# Mutating a minibinder against ATP synthase subunit delta

The target was ATP synthase subunit delta from Bacteroidota, possibly a single domain of it.

Target sequence: MNNPRLSIRYAQALLDLSVERGEVEAARKDMELLLRVCNENAGLKQMLSSPVINADKKISVMRALFSEKISKLSMAFINLIIRKRRESLLYQIAGKFGELYLEYKNIKTARITSAVPLQEEVRSELVSLLEEQTGSQIRLTEVVDAEIIGGLIVKIENSLFDDSIRKKLQNLRKEFSVNVYTREI

Starting binder sequence: GLPDLKGMSMSEQVRTVLYYYLVKGAEPPYYYYEEDSEEDDRLIDDPDSPYGVDIIKRLRRRELAQ

Folding the sequences together gives this model.
């Protein structure tokens, strides 16, 4: 039984080493590229998960695709995972790296669903409110869904809200007909 | 040999490389790596081990050997 602890351990090790070497931004770009290519090419994910394809073939495929596009550290990391026969976790590892990177940079994500596109002034006020309350930089993703009930739904990956945040969001709701929805992770 | 991948979209590159190694059955080169200690290998599956330390040690050894 594979558990997410192995994926987190691999991802944390890459983060720690990349920070130590001053290569964390390169590692972030490399893991994002890996995720994107796997998402767009199911055959690659399937190859990585196949128990019948030997490690040397998987390494050859990954080197042919990525060796000129990613850092030597990232390529060595991928090769190590394949040699340990953990490559079926590689997609999960890259995803976990992205999460650990955001924690390292003190960035939180917030998803805003609205019935109509937000005016830029409203978006800026919302980002500022969330940054003030969380003490973090906010990466805002906007989704427009004309069928939502109410004017605005806010989801934040942070696990905690207090009454002061709820009150400030309710004041913004009064101004813009916002419905507040909080999702703890 | 493997066709030149320059000028191809990423999806074309993936299809080309997968075809070359998995359908045509091209034999890959042997990828040699120096042996790590047997204890380091056994610690990979232990959820209570300092697993990150073992990965860092292996990555550092490979870079120092270059």

All structures and outcomes below were predicted and assessed at the interface by computer, not measured.

## Design 1: Y31M and E63Y

The starting binder, the first baseline, had no reliable pose, so its residues had no assignable contacts. Loop residue Y31 became methionine, and E63 in helix 3 became tyrosine. The pair underperformed in silico, and the pose remained too uncertain to show why.

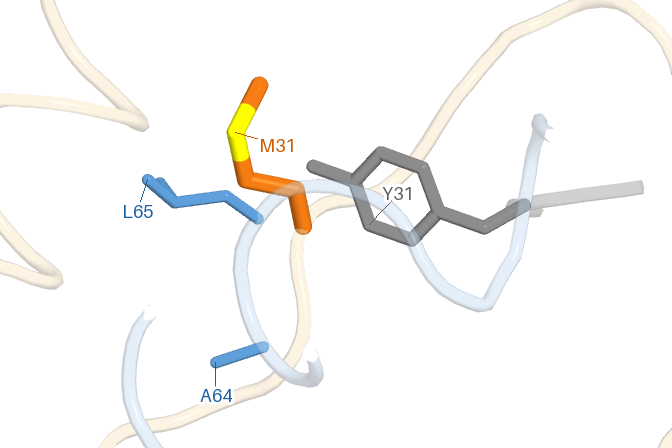
Y31M near target A64 and L65, with the old binder overlaid on the new pose (old side chain gray, new orange, target residues blue). These views use one predicted model apiece and draw its polar contacts as dashes; the text goes by what most predictions agree on, which may be fewer bonds.

## Design 2: I44F and Y51R

I44F put an aromatic ring in helix 2, while Y51R exchanged one in helix 3 for a positive charge. The prediction was essentially unchanged, and the binder's placement stayed unresolved.

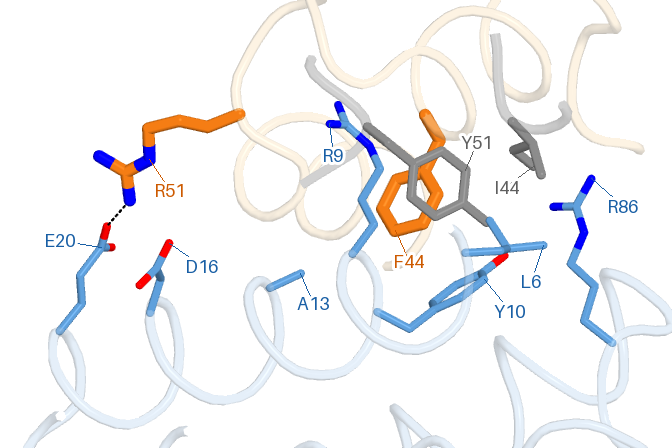
I44F and Y51R among target L6, R9, Y10, D16 and E20.

## Design 3: L18F and P47N

L18F enlarged a hydrophobic side chain in helix 1, and P47N replaced a rigid loop proline with asparagine. The result was a predicted loss, with no dependable contacts to implicate either mutation.

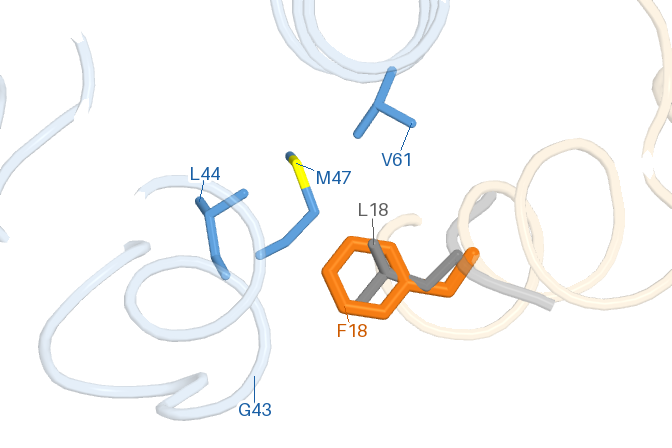
L18F beside target G43, L44, M47 and V61.

## Design 4: V17F and L22M

In helix 1, V17 became a bulkier phenylalanine and L22 a more flexible methionine. This was computed to be unfavorable. Both positions stayed hydrophobic, but no clear pose emerged.

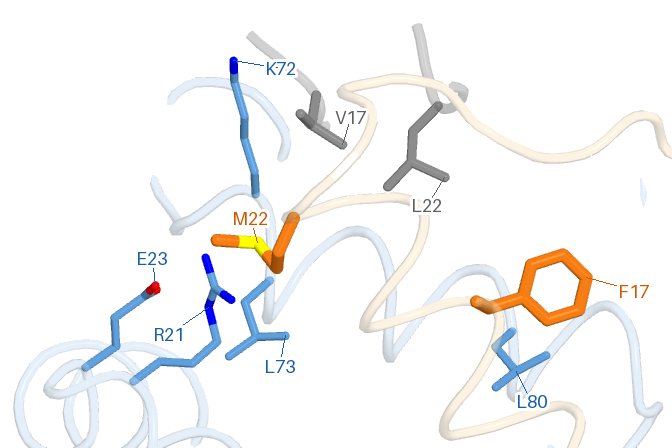
V17F and L22M near target R21, K72, L73 and L80, with the old binder overlaid on the new pose.

## Design 5: L22Y and P28I

Tyrosine replaced L22 in helix 1, and isoleucine replaced loop residue P28. The design underperformed the baseline in silico, its docking still uncertain.

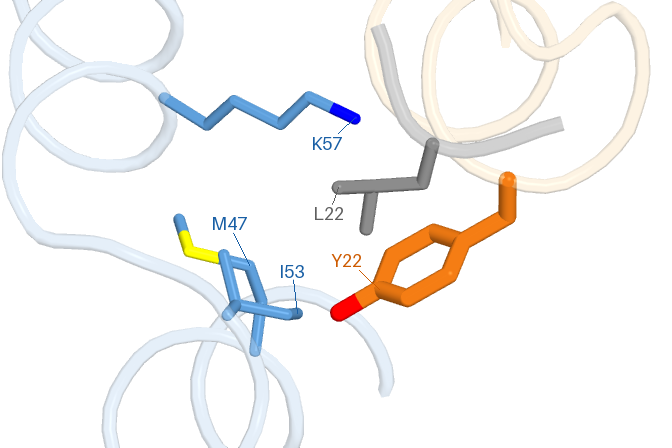
L22Y beside target M47, I53 and K57.

## Design 6: Q13W and R58Y

Polar Q13 in helix 1 and charged R58 in helix 3 both became aromatic. A predicted loss followed, and the added rings did not establish a pose.

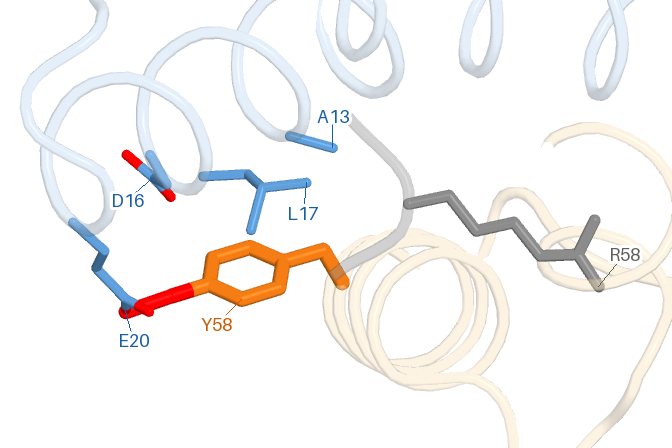
R58Y near target A13, D16, L17 and E20, with the old binder overlaid on the new pose.

## Design 7: Y30R and Y51L

Loop residue Y30 became arginine, and Y51 in helix 3 became leucine. The design came out about level with the baseline in silico, without a defined interface.

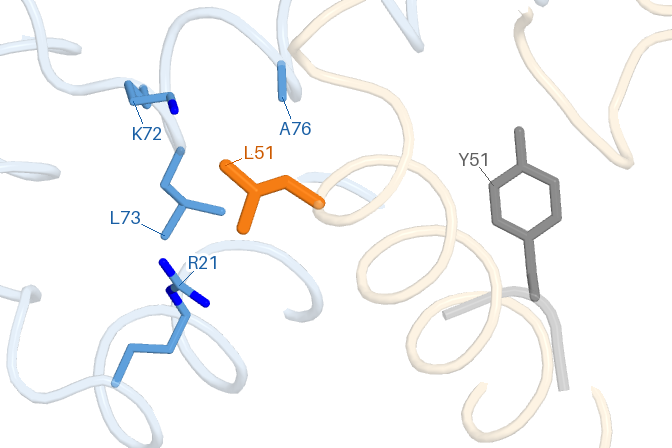
Y51L near target R21, K72, L73 and A76, with the old binder overlaid on the new pose.

## Design 8: S11H and V14D

Helix 1 received histidine for S11 and aspartate for V14. The combination was computed to be unfavorable. Aspartate generally suits helices poorly, but no trustworthy pose supported an explanation.

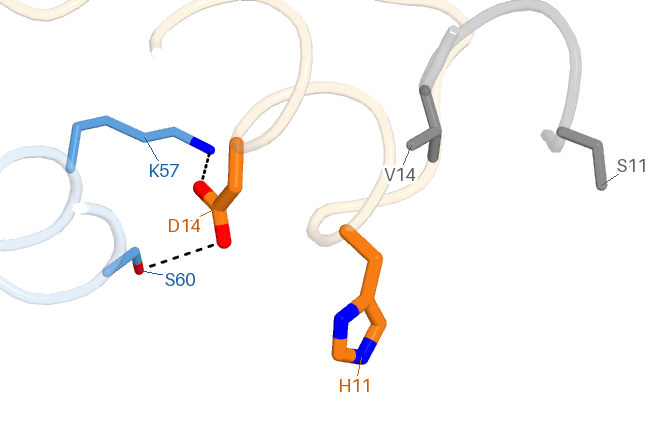
V14D and S11H near target K57 and S60, with the old binder overlaid on the new pose.

## Design 9: Y21L and D46Q

Y21L removed an aromatic ring from helix 1, and D46Q neutralized a loop charge. This gave a predicted loss that the uncertain pose could not explain. The starting binder remained the baseline.

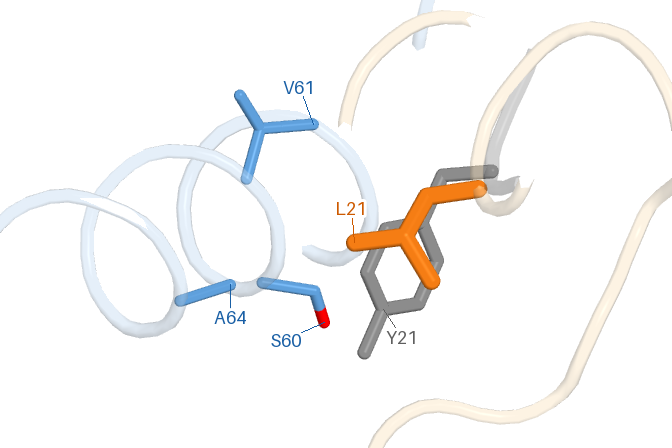
Y21L beside target S60, V61 and A64.

## Design 10: L18F and R60I

L18F in helix 1 was now paired with R60I, which swapped a charge in helix 3 for a branched hydrophobic side chain. The design far outperformed the start in silico, and both mutations entered the baseline.

A confident pose appeared. Binder F18 nestled against target G43, L44, M47 and V61, while binder I60 met target L17 and F77. Each therefore covered a nonpolar patch, where arginine at position 60 had probably been a poor match. Because L18F had also featured in the predicted loss of design 3, R60I plausibly mattered, although neither mutation was tested alone.

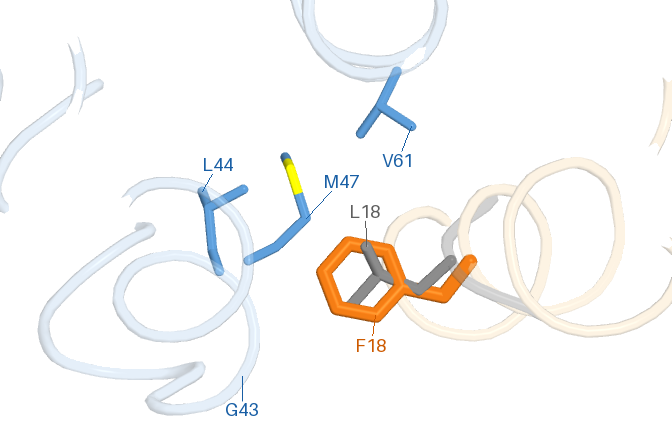
L18F with target G43, L44, M47 and V61.

## Design 11: Y33E and L59Y

Loop residue Y33, which lay against target R83, became glutamate. L59 in helix 3, which touched target L80, became tyrosine. There was no clear predicted change, and neither mutation was kept.

Binder E33 retained contact with target R83 and added a salt bridge, while Y59 reached both target L80 and K84. Binder I60 and E63 also gained contact with target L80, but binder P47 lost target R5. The additions may have been offset by that loss or by the cost of stripping water from charged groups.

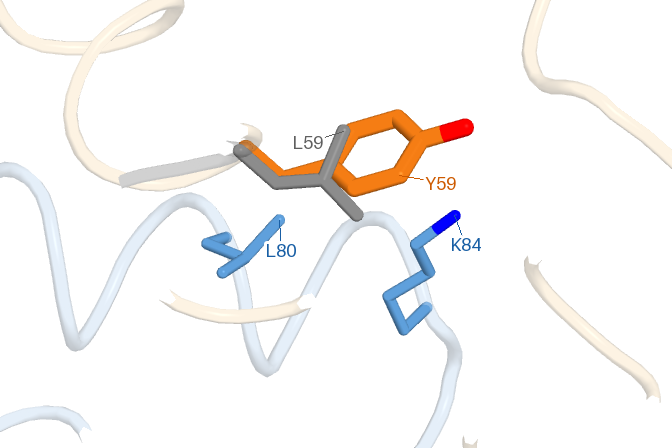
L59Y beside target L80 and K84.

## Design 12: K57R and I60R

Two helix 3 residues became arginine. Binder K57 had rested on target A13, D16 and L17 and formed a salt bridge with E20, while binder I60 had covered target L17 and F77. The predicted loss was large.

The binder could no longer be placed reliably. K57R preserved the charge, whereas I60R returned one to a hydrophobic contact, making it the likelier cause, though the pairing left this unproven.

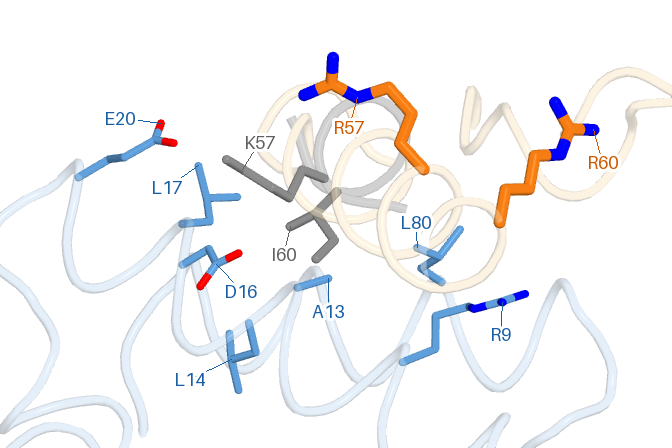
I60R and K57R laid onto the earlier pose, near target A13, D16, L17 and E20.

## Design 13: D41I and I44E

In helix 2, isoleucine replaced D41, which had formed a salt bridge with target K84. Glutamate replaced I44, which had touched target Y10 and made a backbone hydrogen bond with target R9. The pair was computed to be unfavorable.

Binder I41 found no lasting partner. Binder E44 kept the backbone bond, hydrogen-bonded to target Y10 and formed salt bridges with target K84 and R86. These polar contacts apparently did not repay the loss of hydrophobic packing and of the original salt bridge.

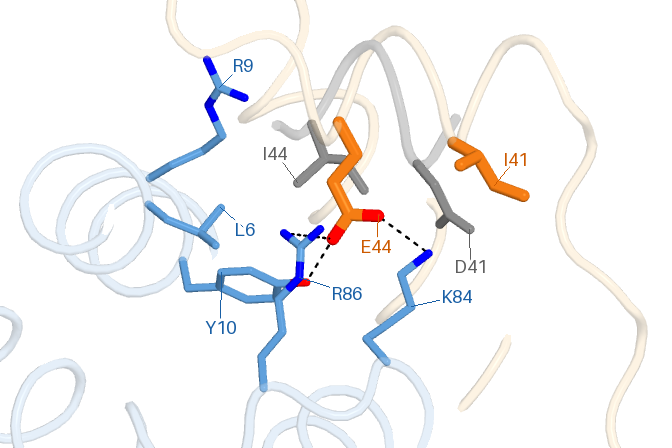
I44E and D41I among target R9, Y10, K84 and R86.

## Design 14: L22F and D45E

L22 in helix 1, which touched target I53, became phenylalanine. D45 in helix 2, salt-bridged to target R86, became glutamate. The result was a predicted gain, and both mutations were carried into the baseline.

Binder F22 kept target I53 and extended to M47, K57 and V61. Binder E45 preserved the salt bridge while also reaching target L6. Both larger side chains retained their chemical character and added packing, which probably explained their joint effect.

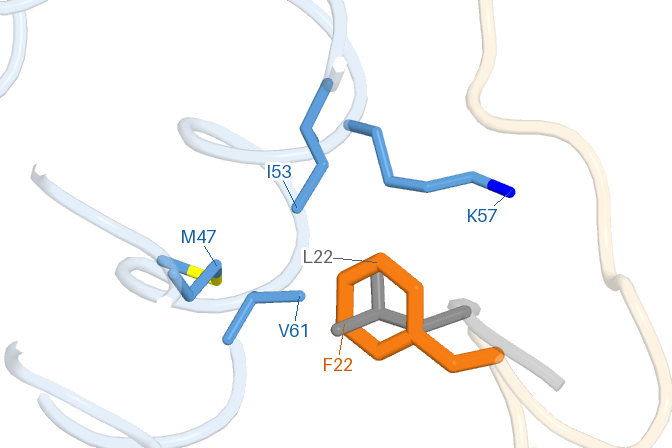
L22F with target M47, I53, K57 and V61.

## Design 15: P29H and Y33Q

Two loop residues changed: P29, which only grazed target D56 and S60, became histidine, and Y33, against target R83, became glutamine. The design roughly matched the baseline in silico and was not adopted.

Binder H29 made a backbone hydrogen bond with target S60, and Q33 still touched target R83. Binder Y31 lost its contacts with target D56 and S60, while binder R62 was no longer close to the like-charged target R83. These changes may have cancelled out.

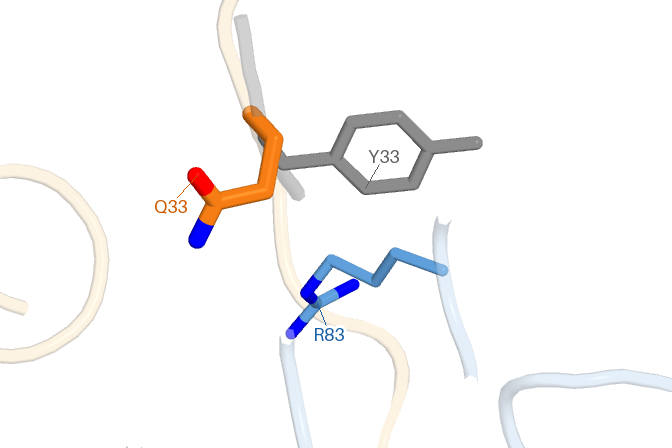
Y33Q beside target R83.

## Design 16: V17E and Y21E

Glutamate replaced two helix 1 residues. V17 had sat against target V61, A64 and L65. Y21 had touched target S60 and V61, with a backbone hydrogen bond to target K57. The design was computed to be strongly unfavorable.

Neither glutamate held a target contact. Binder M10 also lost target V37 and K69, and binder S11 lost its hydrogen bond to target N41. New packing of binder I60 on target A13 and binder E63 on target R83 did not compensate. Charging this largely nonpolar face probably displaced helix 1.

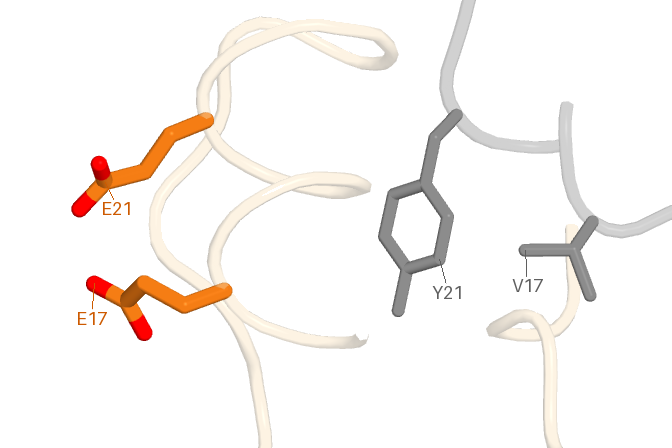
Y21E and V17E, with the old binder overlaid on the new pose and no target residue near enough to draw.

## Design 17: F18Y and I60N

F18Y added a hydroxyl to the ring that met target G43, L44, M47 and V61. I60N put an amide where isoleucine had touched target L17 and F77. The pair underperformed the baseline in silico by a wide margin.

Neither new residue stayed in contact with the target. Binder S11 lost its hydrogen bond to target N41, and binder L43 and V53 lost contacts with target R9. Burying polar groups in these hydrophobic patches was probably costly, though each mutation's share was unknown.

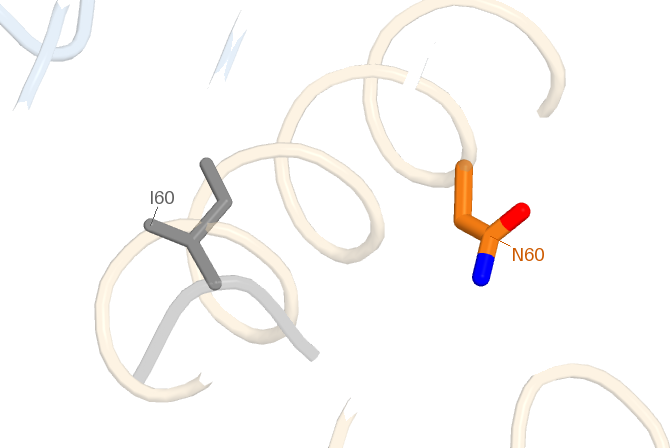
I60N, with the old binder overlaid on the new pose and no target residue within drawing range.

## The final design: L18F, L22F, D45E and R60I

Design 14 was the best overall. It far outperformed the starting binder in silico and had a confidently predicted interface.

Final sequence: GLPDLKGMSMSEQVRTVFYYYFVKGAEPPYYYYEEDSEEDDRLIEDPDSPYGVDIIKRLIRRELAQ

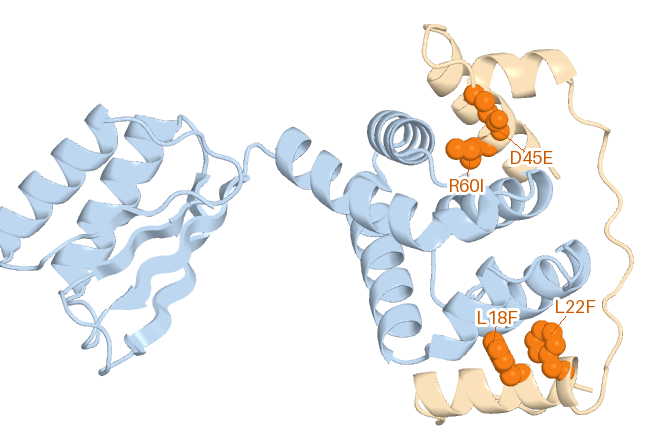
The final complex, with the target pale blue, the binder pale orange and the mutated side chains as orange spheres.

The predictions favored hydrophobic coverage of two target patches. On binder helix 1, V17 and the aromatic F18, Y21 and F22 covered the surface around target M47, V61 and L65. On helix 3, nonpolar I60 met target L17 and F77, with binder I56, L59 and L64 packing nearby.

Complementary charges bordered these patches. The binder's acidic D36, D41, E45 and E63 paired with the target's basic R83, K84 and R86 cluster, while binder K57 and R61 paired with target E20. Helix 2 and the following loop made backbone hydrogen bonds with target R9, and hydrophobic binder I44 lay against target Y10.

The predictions disfavored designs with glutamates at binder positions 17 and 21, added polarity at 18 and 60, or the acid moved from 41 to 44, although all of this evidence came from paired mutations. They favored keeping the hydrophobic contacts nonpolar and extending their packing while preserving the surrounding salt bridges.